Engineer: The target is the HTH-type transcriptional activator AmpR from Gammaproteobacteria, possibly a single domain of it: MRDWLPLNALRAFESSARHLNFTRAARELNVTQAAVSQQVRMLEERLNIQLFKRLPRGWISPTKGWPYCRC

The starting nanobody, numbered sequentially along its chain, is: QVQLQESGGGLVQAGGSLRLSCAASGSILRILLAGWYRQAPGKQRELVAHSFIFGATDYADSVKGRFTISRDNAKNTVYLQMNSLKPEDTAVYYCNAIIRAPGRPLGDYWGQGTQVTVSS

Predicted structure:
Amino acid sequence: MRDWLPLNALRAFESSARHLNFTRAARELNVTQAAVSQQVRMLEERLNIQLFKRLPRGWISPTKGWPYCRC
Amino acid sequence: QVQLQESGGGLVQAGGSLRLSCAASGSILRILLAGWYRQAPGKQRELVAHSFIFGATDYADSVKGRFTISRDNAKNTVYLQMNSLKPEDTAVYYCNAIIRAPGRPLGDYWGQGTQVTVSS
């Protein structure tokens, strides 16, 4: 059982990293923006790291690079 | 489609070491969370170790200090170094990974398992 980093939290993180905006990630995942933000915060707490810097109007930037990004 | 293939299992005497490997097929993969689970006969499958994409790890208490999970992201491969093995470590070991592949939603993948047998 994957209790440490649950799948829904990983989905919220992954979608947020691609969209760089919690509202856009929420639209993709068909959940509320509050739910995405909450799931990402839970990951950050369990990992004891900041995954995103929060910017005005719901924009975010990653604090770390993806190891395999070949966009 | 993404497939996970374990290797490195076998028979080893107590106190010995083994290194398990798990190779993910695919050319452009992001392995967000990788892990090893094990299942002994008559028991539930249990977590052994997790590795998050940015290096954070989590271990079952029963293996802390003896097992080390690592990953080579360029090779899409996850490893479990198992030292100071005990008969209680005897189980089928399964690789698990949460992977983003091009054109697919985030997926939860499992290998077929590799037997580890630790003799006293």

Analyst: Every structure and outcome here comes from a prediction model, and none has been measured.

Engineer: True or false: L106Y, in CDR3, would cost the binder some of its binding.

Analyst: True, the predicted loss is large. Leucine rests against target L10, R11 and E14, whereas tyrosine yields no reliable complex. The ring may be too bulky for that helix surface. The starting design remains the parent.

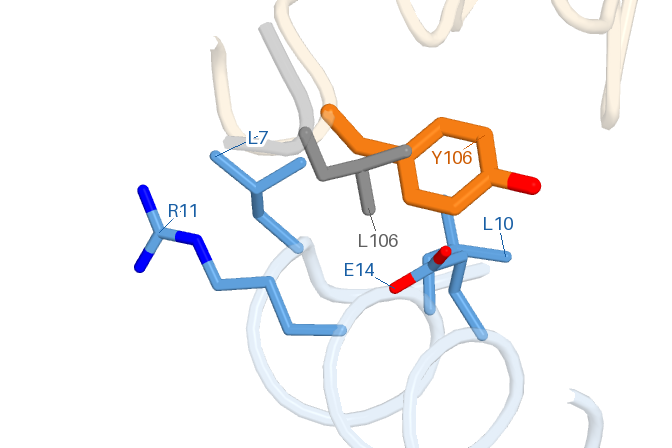
L106Y near target L7, L10, R11 and E14, with the old side chain gray, the new one orange and the target blue. Each close-up shows one of several predicted models, with close polar atoms joined by dashes; the description keeps to bonds found in a majority of the models.

Engineer: In the model, does A56Q in CDR2 tighten or loosen the complex?

Analyst: It tightens the modelled complex. Alanine touches only target W4, while the longer glutamine also reaches L47. That extra packing seems to outweigh a lost salt bridge between binder D108 and target R2. This candidate becomes the parent.

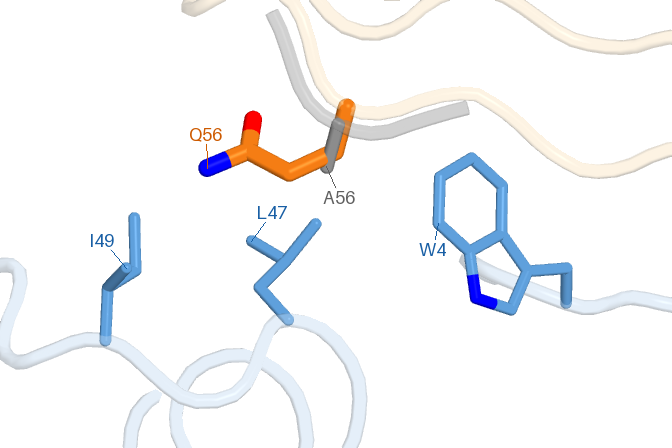
A56Q near target W4, L47 and I49.

Engineer: How do L33K, Q56R and R100Y together change affinity?

Analyst: They probably lower it sharply, and no dependable pose emerges. L33K puts a charge against the target's hydrophobic W4, L5 and L10, Q56R adds another near L47, and R100Y removes a salt bridge to target E14. Any of them could be responsible, and none is kept.

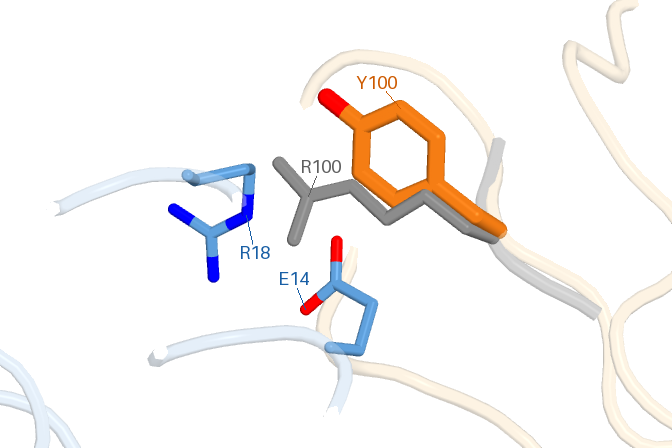
R100Y overlaid on the parent's pose, near target E14 and R18.

Engineer: What does R30H, in CDR1, do to affinity?

Analyst: Nothing meaningful; predicted affinity holds steady. Arginine lies against target W66, and histidine adds P67 and Y68. Other packing slips, including binder L32 on target F13, so the changes may cancel. The parent stands.

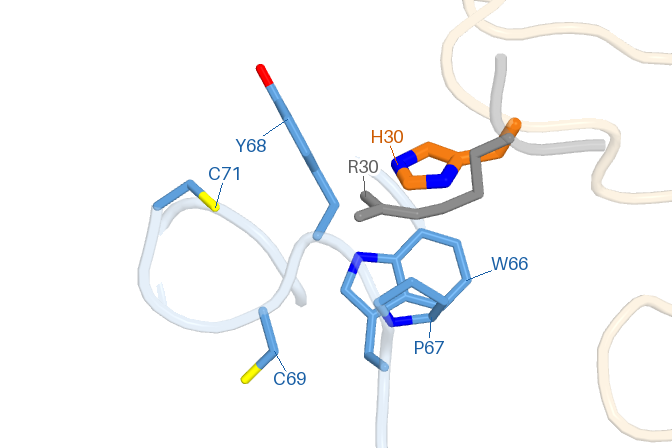
R30H near target W66, P67 and Y68.

Engineer: Do R30W, H50M and D108E make this a weaker binder?

Analyst: No, a stronger one is predicted. Tryptophan keeps the contact with target W66, spreads onto E14, R18 and Y68, and hydrogen-bonds to E14. The binder's I31 backbone and framework R71 also gain hydrogen bonds to Y68. Methionine in CDR2 meets target W4 as histidine did, and neither acid at 108 has a lasting contact. This candidate cannot apportion the credit, but all three pass into the new parent.

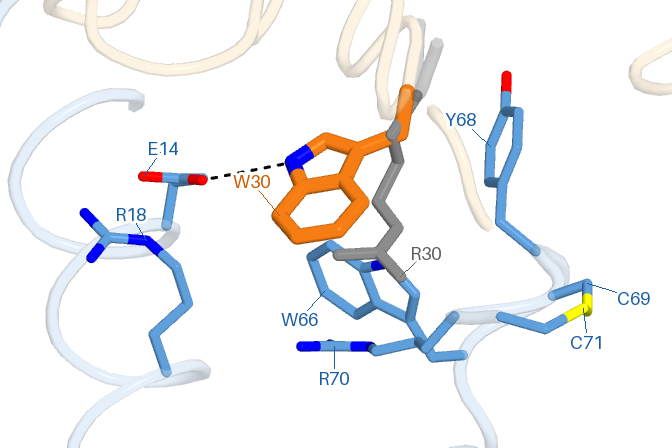
R30W near target E14, R18, W66 and Y68.

Engineer: Rate W30E, I53W and L106E as a combined modification.

Analyst: Most likely very harmful, as the model cannot place the binder with confidence. Both new glutamates replace side chains that touch target E14, inviting repulsion. Tryptophan may also crowd target W66, P67 and Y68, where isoleucine fits. The effects cannot be separated, and the set is dropped.

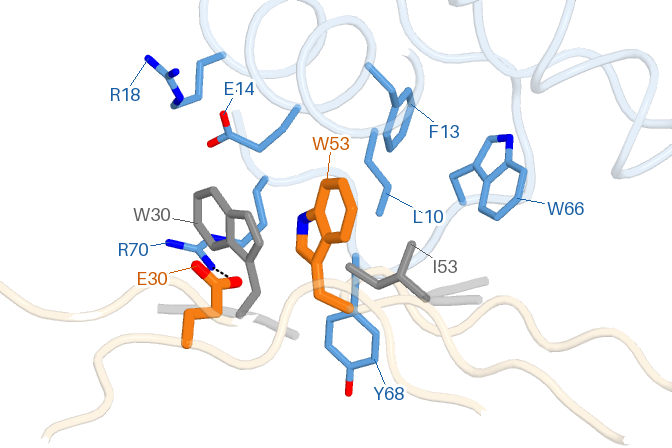
I53W and W30E near target F13, E14, R18, W66 and Y68.

Engineer: True or false: L33W, in CDR1, would cost binding.

Analyst: True, the model predicts a heavy loss. Tryptophan keeps target L5 and L10 but trades W4 for P6. The binder shifts, and its W30 loses the hydrogen bond to target E14. The larger ring apparently fits only by displacing its neighbors, so leucine stays.

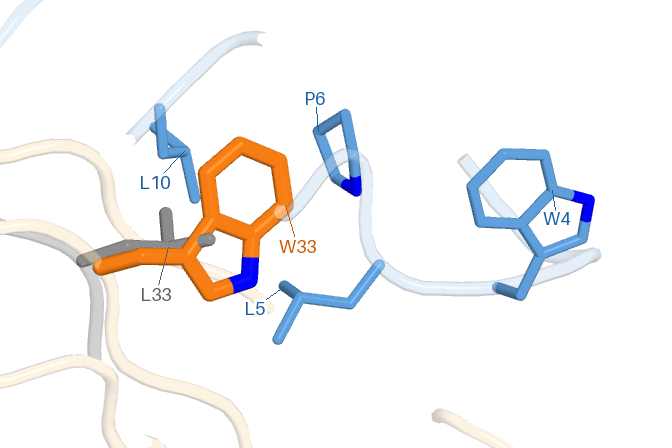
L33W near target W4, L5, P6 and L10.

Engineer: Does L106K tighten or loosen the modelled complex?

Analyst: It loosens the predicted complex greatly, leaving no trustworthy pose. The parent's leucine, which is retained, packs against target L10, R11 and E14, with a backbone hydrogen bond to R11. Lysine might pair with E14, but it also brings positive charge near R11 and probably covers L10 poorly.

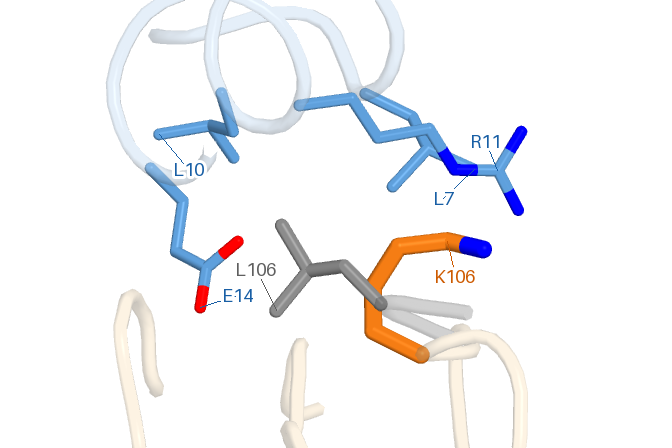
L106K overlaid on the parent's pose, near target L7, L10, R11 and E14.

Engineer: How does L32N, in CDR1, change affinity?

Analyst: It probably lowers it a great deal. Leucine nestles among target L10, F13, E14 and W66. Asparagine gives up that packing for a hydrogen bond to Y68, and neighboring binder W30 loses much of its grip. A polar amide seems ill suited to this largely hydrophobic spot, and the parent is unchanged.

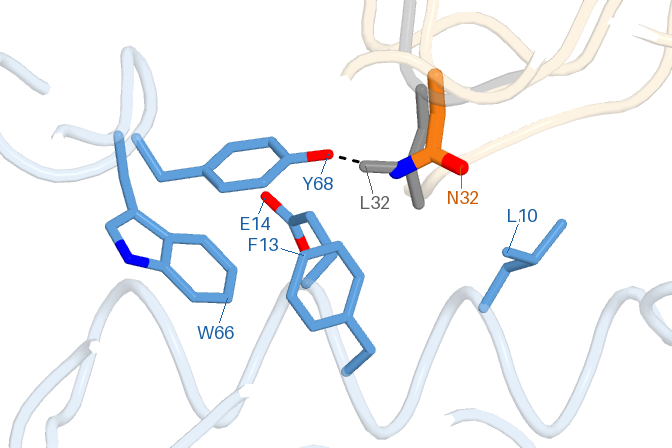
L32N near target L10, F13, E14, W66 and Y68.

Engineer: What do I31G, L32G and R100K do to affinity?

Analyst: They lower predicted affinity steeply, with no convincing complex. The glycines remove the packing at 32 and may loosen the CDR1 backbone that bonds to target Y68. Lysine keeps the charge at 100 but has less reach toward target E14. No single cause is isolated, and all are discarded.

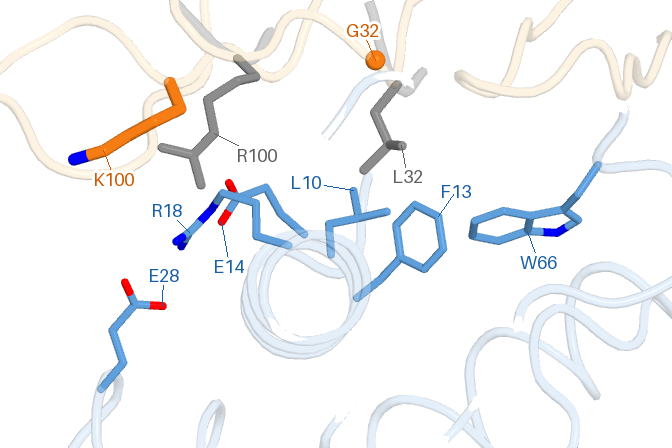
L32G and R100K near target L10, F13, E14, R18 and W66.

Engineer: Does R100L, in CDR3, make this a weaker binder?

Analyst: Yes, much weaker in the prediction. Leucine still touches target E14 but cannot form arginine's salt bridge, and binder W30 loses its hydrogen bond to the same glutamate. That pairing appears worth the cost of sitting near the target's positive R18, so arginine stays.

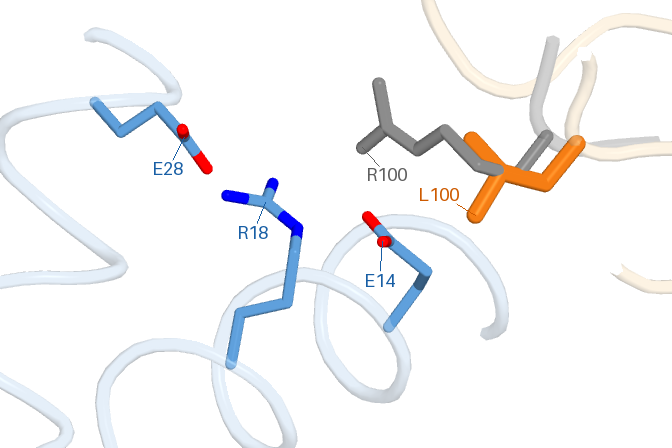
R100L near target E14, R18 and E28.

Engineer: Rate L33D as a modification.

Analyst: Severely harmful, most likely; the model finds no credible arrangement. Aspartate puts a short, charged group where leucine meets target W4, L5 and L10. Shielding that charge from water is presumably costly, even with target R2 nearby. It is not adopted.

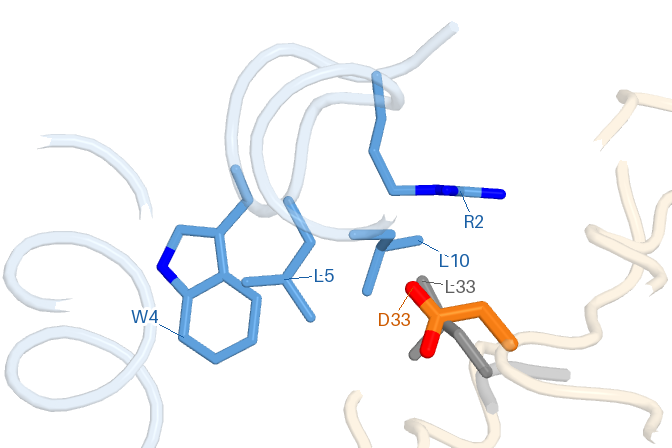
L33D near target R2, W4, L5 and L10.

Engineer: True or false: W30Q, I98Y and L106I would cost binding.

Analyst: True, a large loss is expected. Of tryptophan's partners, glutamine retains only target Y68. In CDR3, tyrosine still meets target L7 and L10, while isoleucine keeps leucine's contacts and adds L7. The pose shifts and CDR1 loses packing, which casts suspicion on W30Q, though the others could contribute. The parent stands.

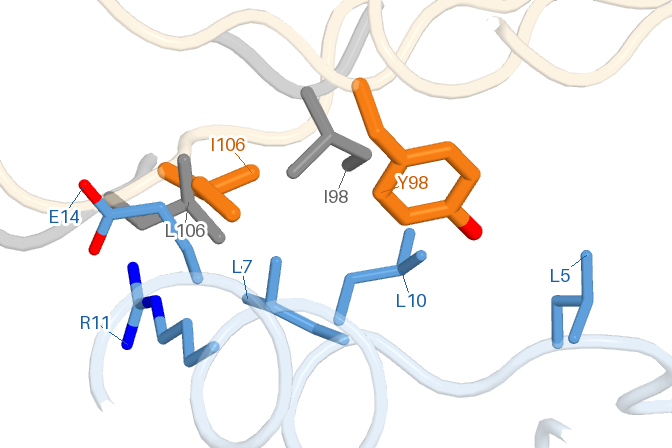
L106I and I98Y near target L5, L7, L10, R11 and E14.

Engineer: In the model, does W30R tighten or loosen the complex?

Analyst: It loosens the modelled complex. Arginine touches target Y68 and C71 but abandons E14, R18 and W66, and the binder's I31 backbone loses its bond to Y68. This reversion isolates position 30, suggesting that tryptophan's broad ring and hydrogen bond contributed to the earlier gain. Tryptophan stays.

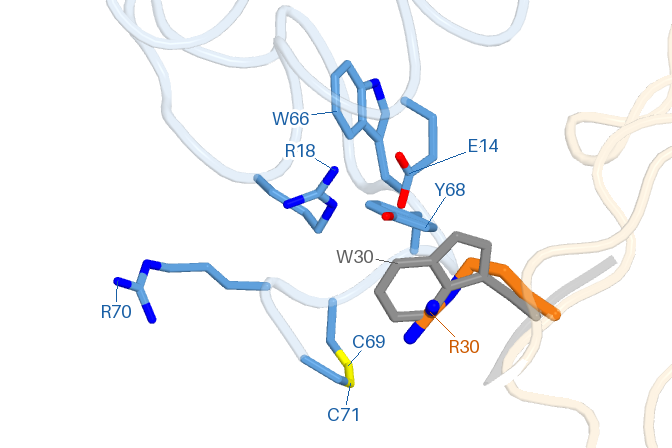
W30R near target E14, R18, W66, Y68 and C71.

Engineer: How does F52I, in CDR2, change affinity?

Analyst: It probably lowers it markedly. Phenylalanine spans target W4, L5, L10, F13 and L47, whereas isoleucine reaches only L47. Binder Q56 gains a hydrogen bond to the backbone of L47, but CDR1 loses bonds to the target. Hydrophobicity alone seems insufficient without the ring's size and shape, so phenylalanine is kept.

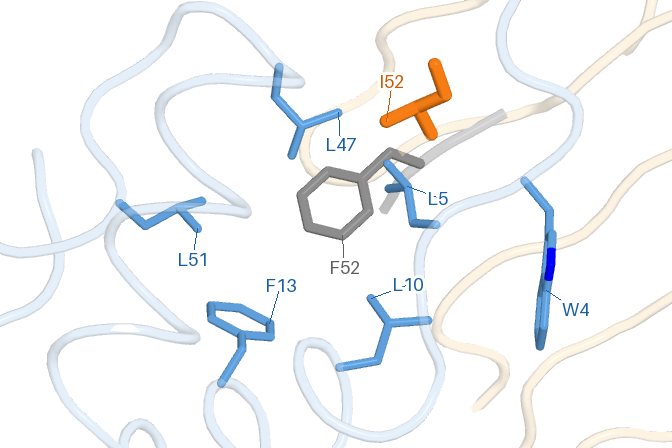
F52I near target W4, L5, L10, F13, L47 and L51.

Engineer: What do F54I, Q56I and T57Y, all in CDR2, do to affinity?

Analyst: They lower it substantially in the model. F54 covers target F13, L51, K64, W66 and P67, while isoleucine manages only F13 and G65. Position 56 trades target W4 for I49, and tyrosine at 57 finds no stable partner. Hydrogen bonds to target Y68 also vanish. Losing the ring at 54 is a plausible but unproven cause, and the set is dropped.

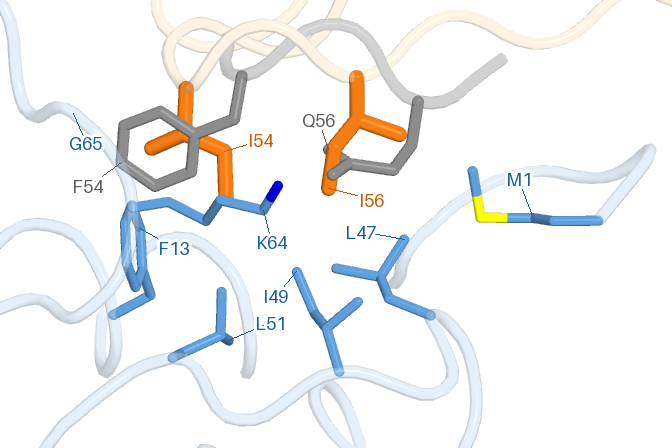
F54I and Q56I near target F13, L47, I49, L51, K64 and G65.

Engineer: Does L33M make this a weaker binder?

Analyst: Yes, it is predicted to be weaker. Methionine keeps target W4, L5 and L10 and adds R2, yet binder W30 and I31 lose their hydrogen bonds to the target. Leucine's branched shape may seat CDR1 better, and it remains.

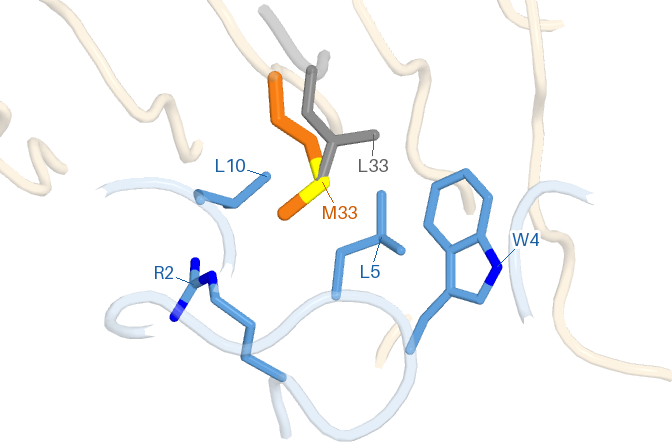
L33M near target R2, W4, L5 and L10.

Engineer: Rate L32V as a modification.

Analyst: Beneficial, most likely. Valine keeps target F13 and E14 while releasing L10 and W66. Binder F52, I53 and Q56 gain target L51, F13 and I49 respectively, though some packing on W4 goes. A smaller hydrophobic residue may let CDR2 settle differently, but the contacts alone do not explain the gain. This candidate becomes the parent.

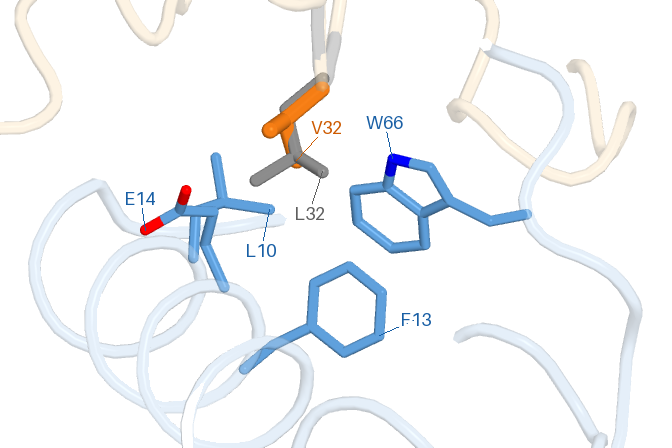
L32V near target L10, F13, E14 and W66.

Engineer: Which design is best overall?

Analyst: That one, carrying R30W, L32V, H50M, A56Q and D108E. It is predicted to bind far better than the start, with a confidently modelled interface: QVQLQESGGGLVQAGGSLRLSCAASGSILWIVLAGWYRQAPGKQRELVAMSFIFGQTDYADSVKGRFTISRDNAKNTVYLQMNSLKPEDTAVYYCNAIIRAPGRPLGEYWGQGTQVTVSS

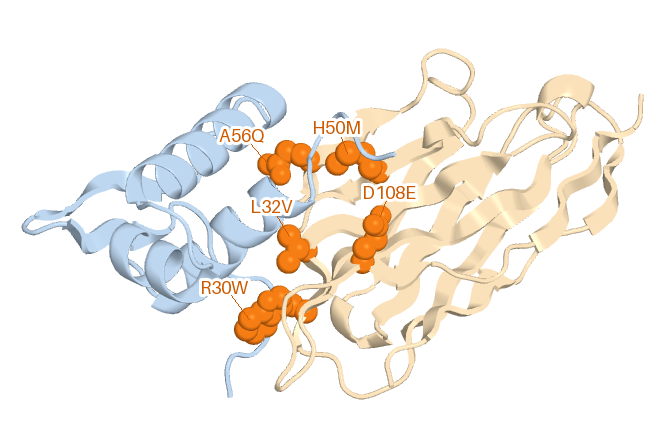
The final complex, with the target pale blue, the binder pale orange and side chains that differ from the start as orange spheres.

Engineer: What does this target want from a binder?

Analyst: The predictions favor well-fitted hydrophobic side chains over target L5, L10, F13, L47 and L51. On the binder, that means valine at 32, leucine at 33 and 106, and phenylalanine at 52. I53, F54 and I98 extend this packing, though they are changed only in combinations, and glutamine is preferred to alanine at 56.

They also favor tryptophan at 30, spanning target E14, R18, W66 and Y68, and arginine at 100, paired with E14. Hydrogen bonds to target Y68 from the binder's I31 backbone, R71 and N73 round out the modelled interface.

They argue against charge or aromatic bulk at 33 and 106, a polar residue at 32, shrinking 52 and removing the salt bridge at 100. A new local contact is a poor guide when it comes at the expense of CDR1's hold on target E14 and Y68.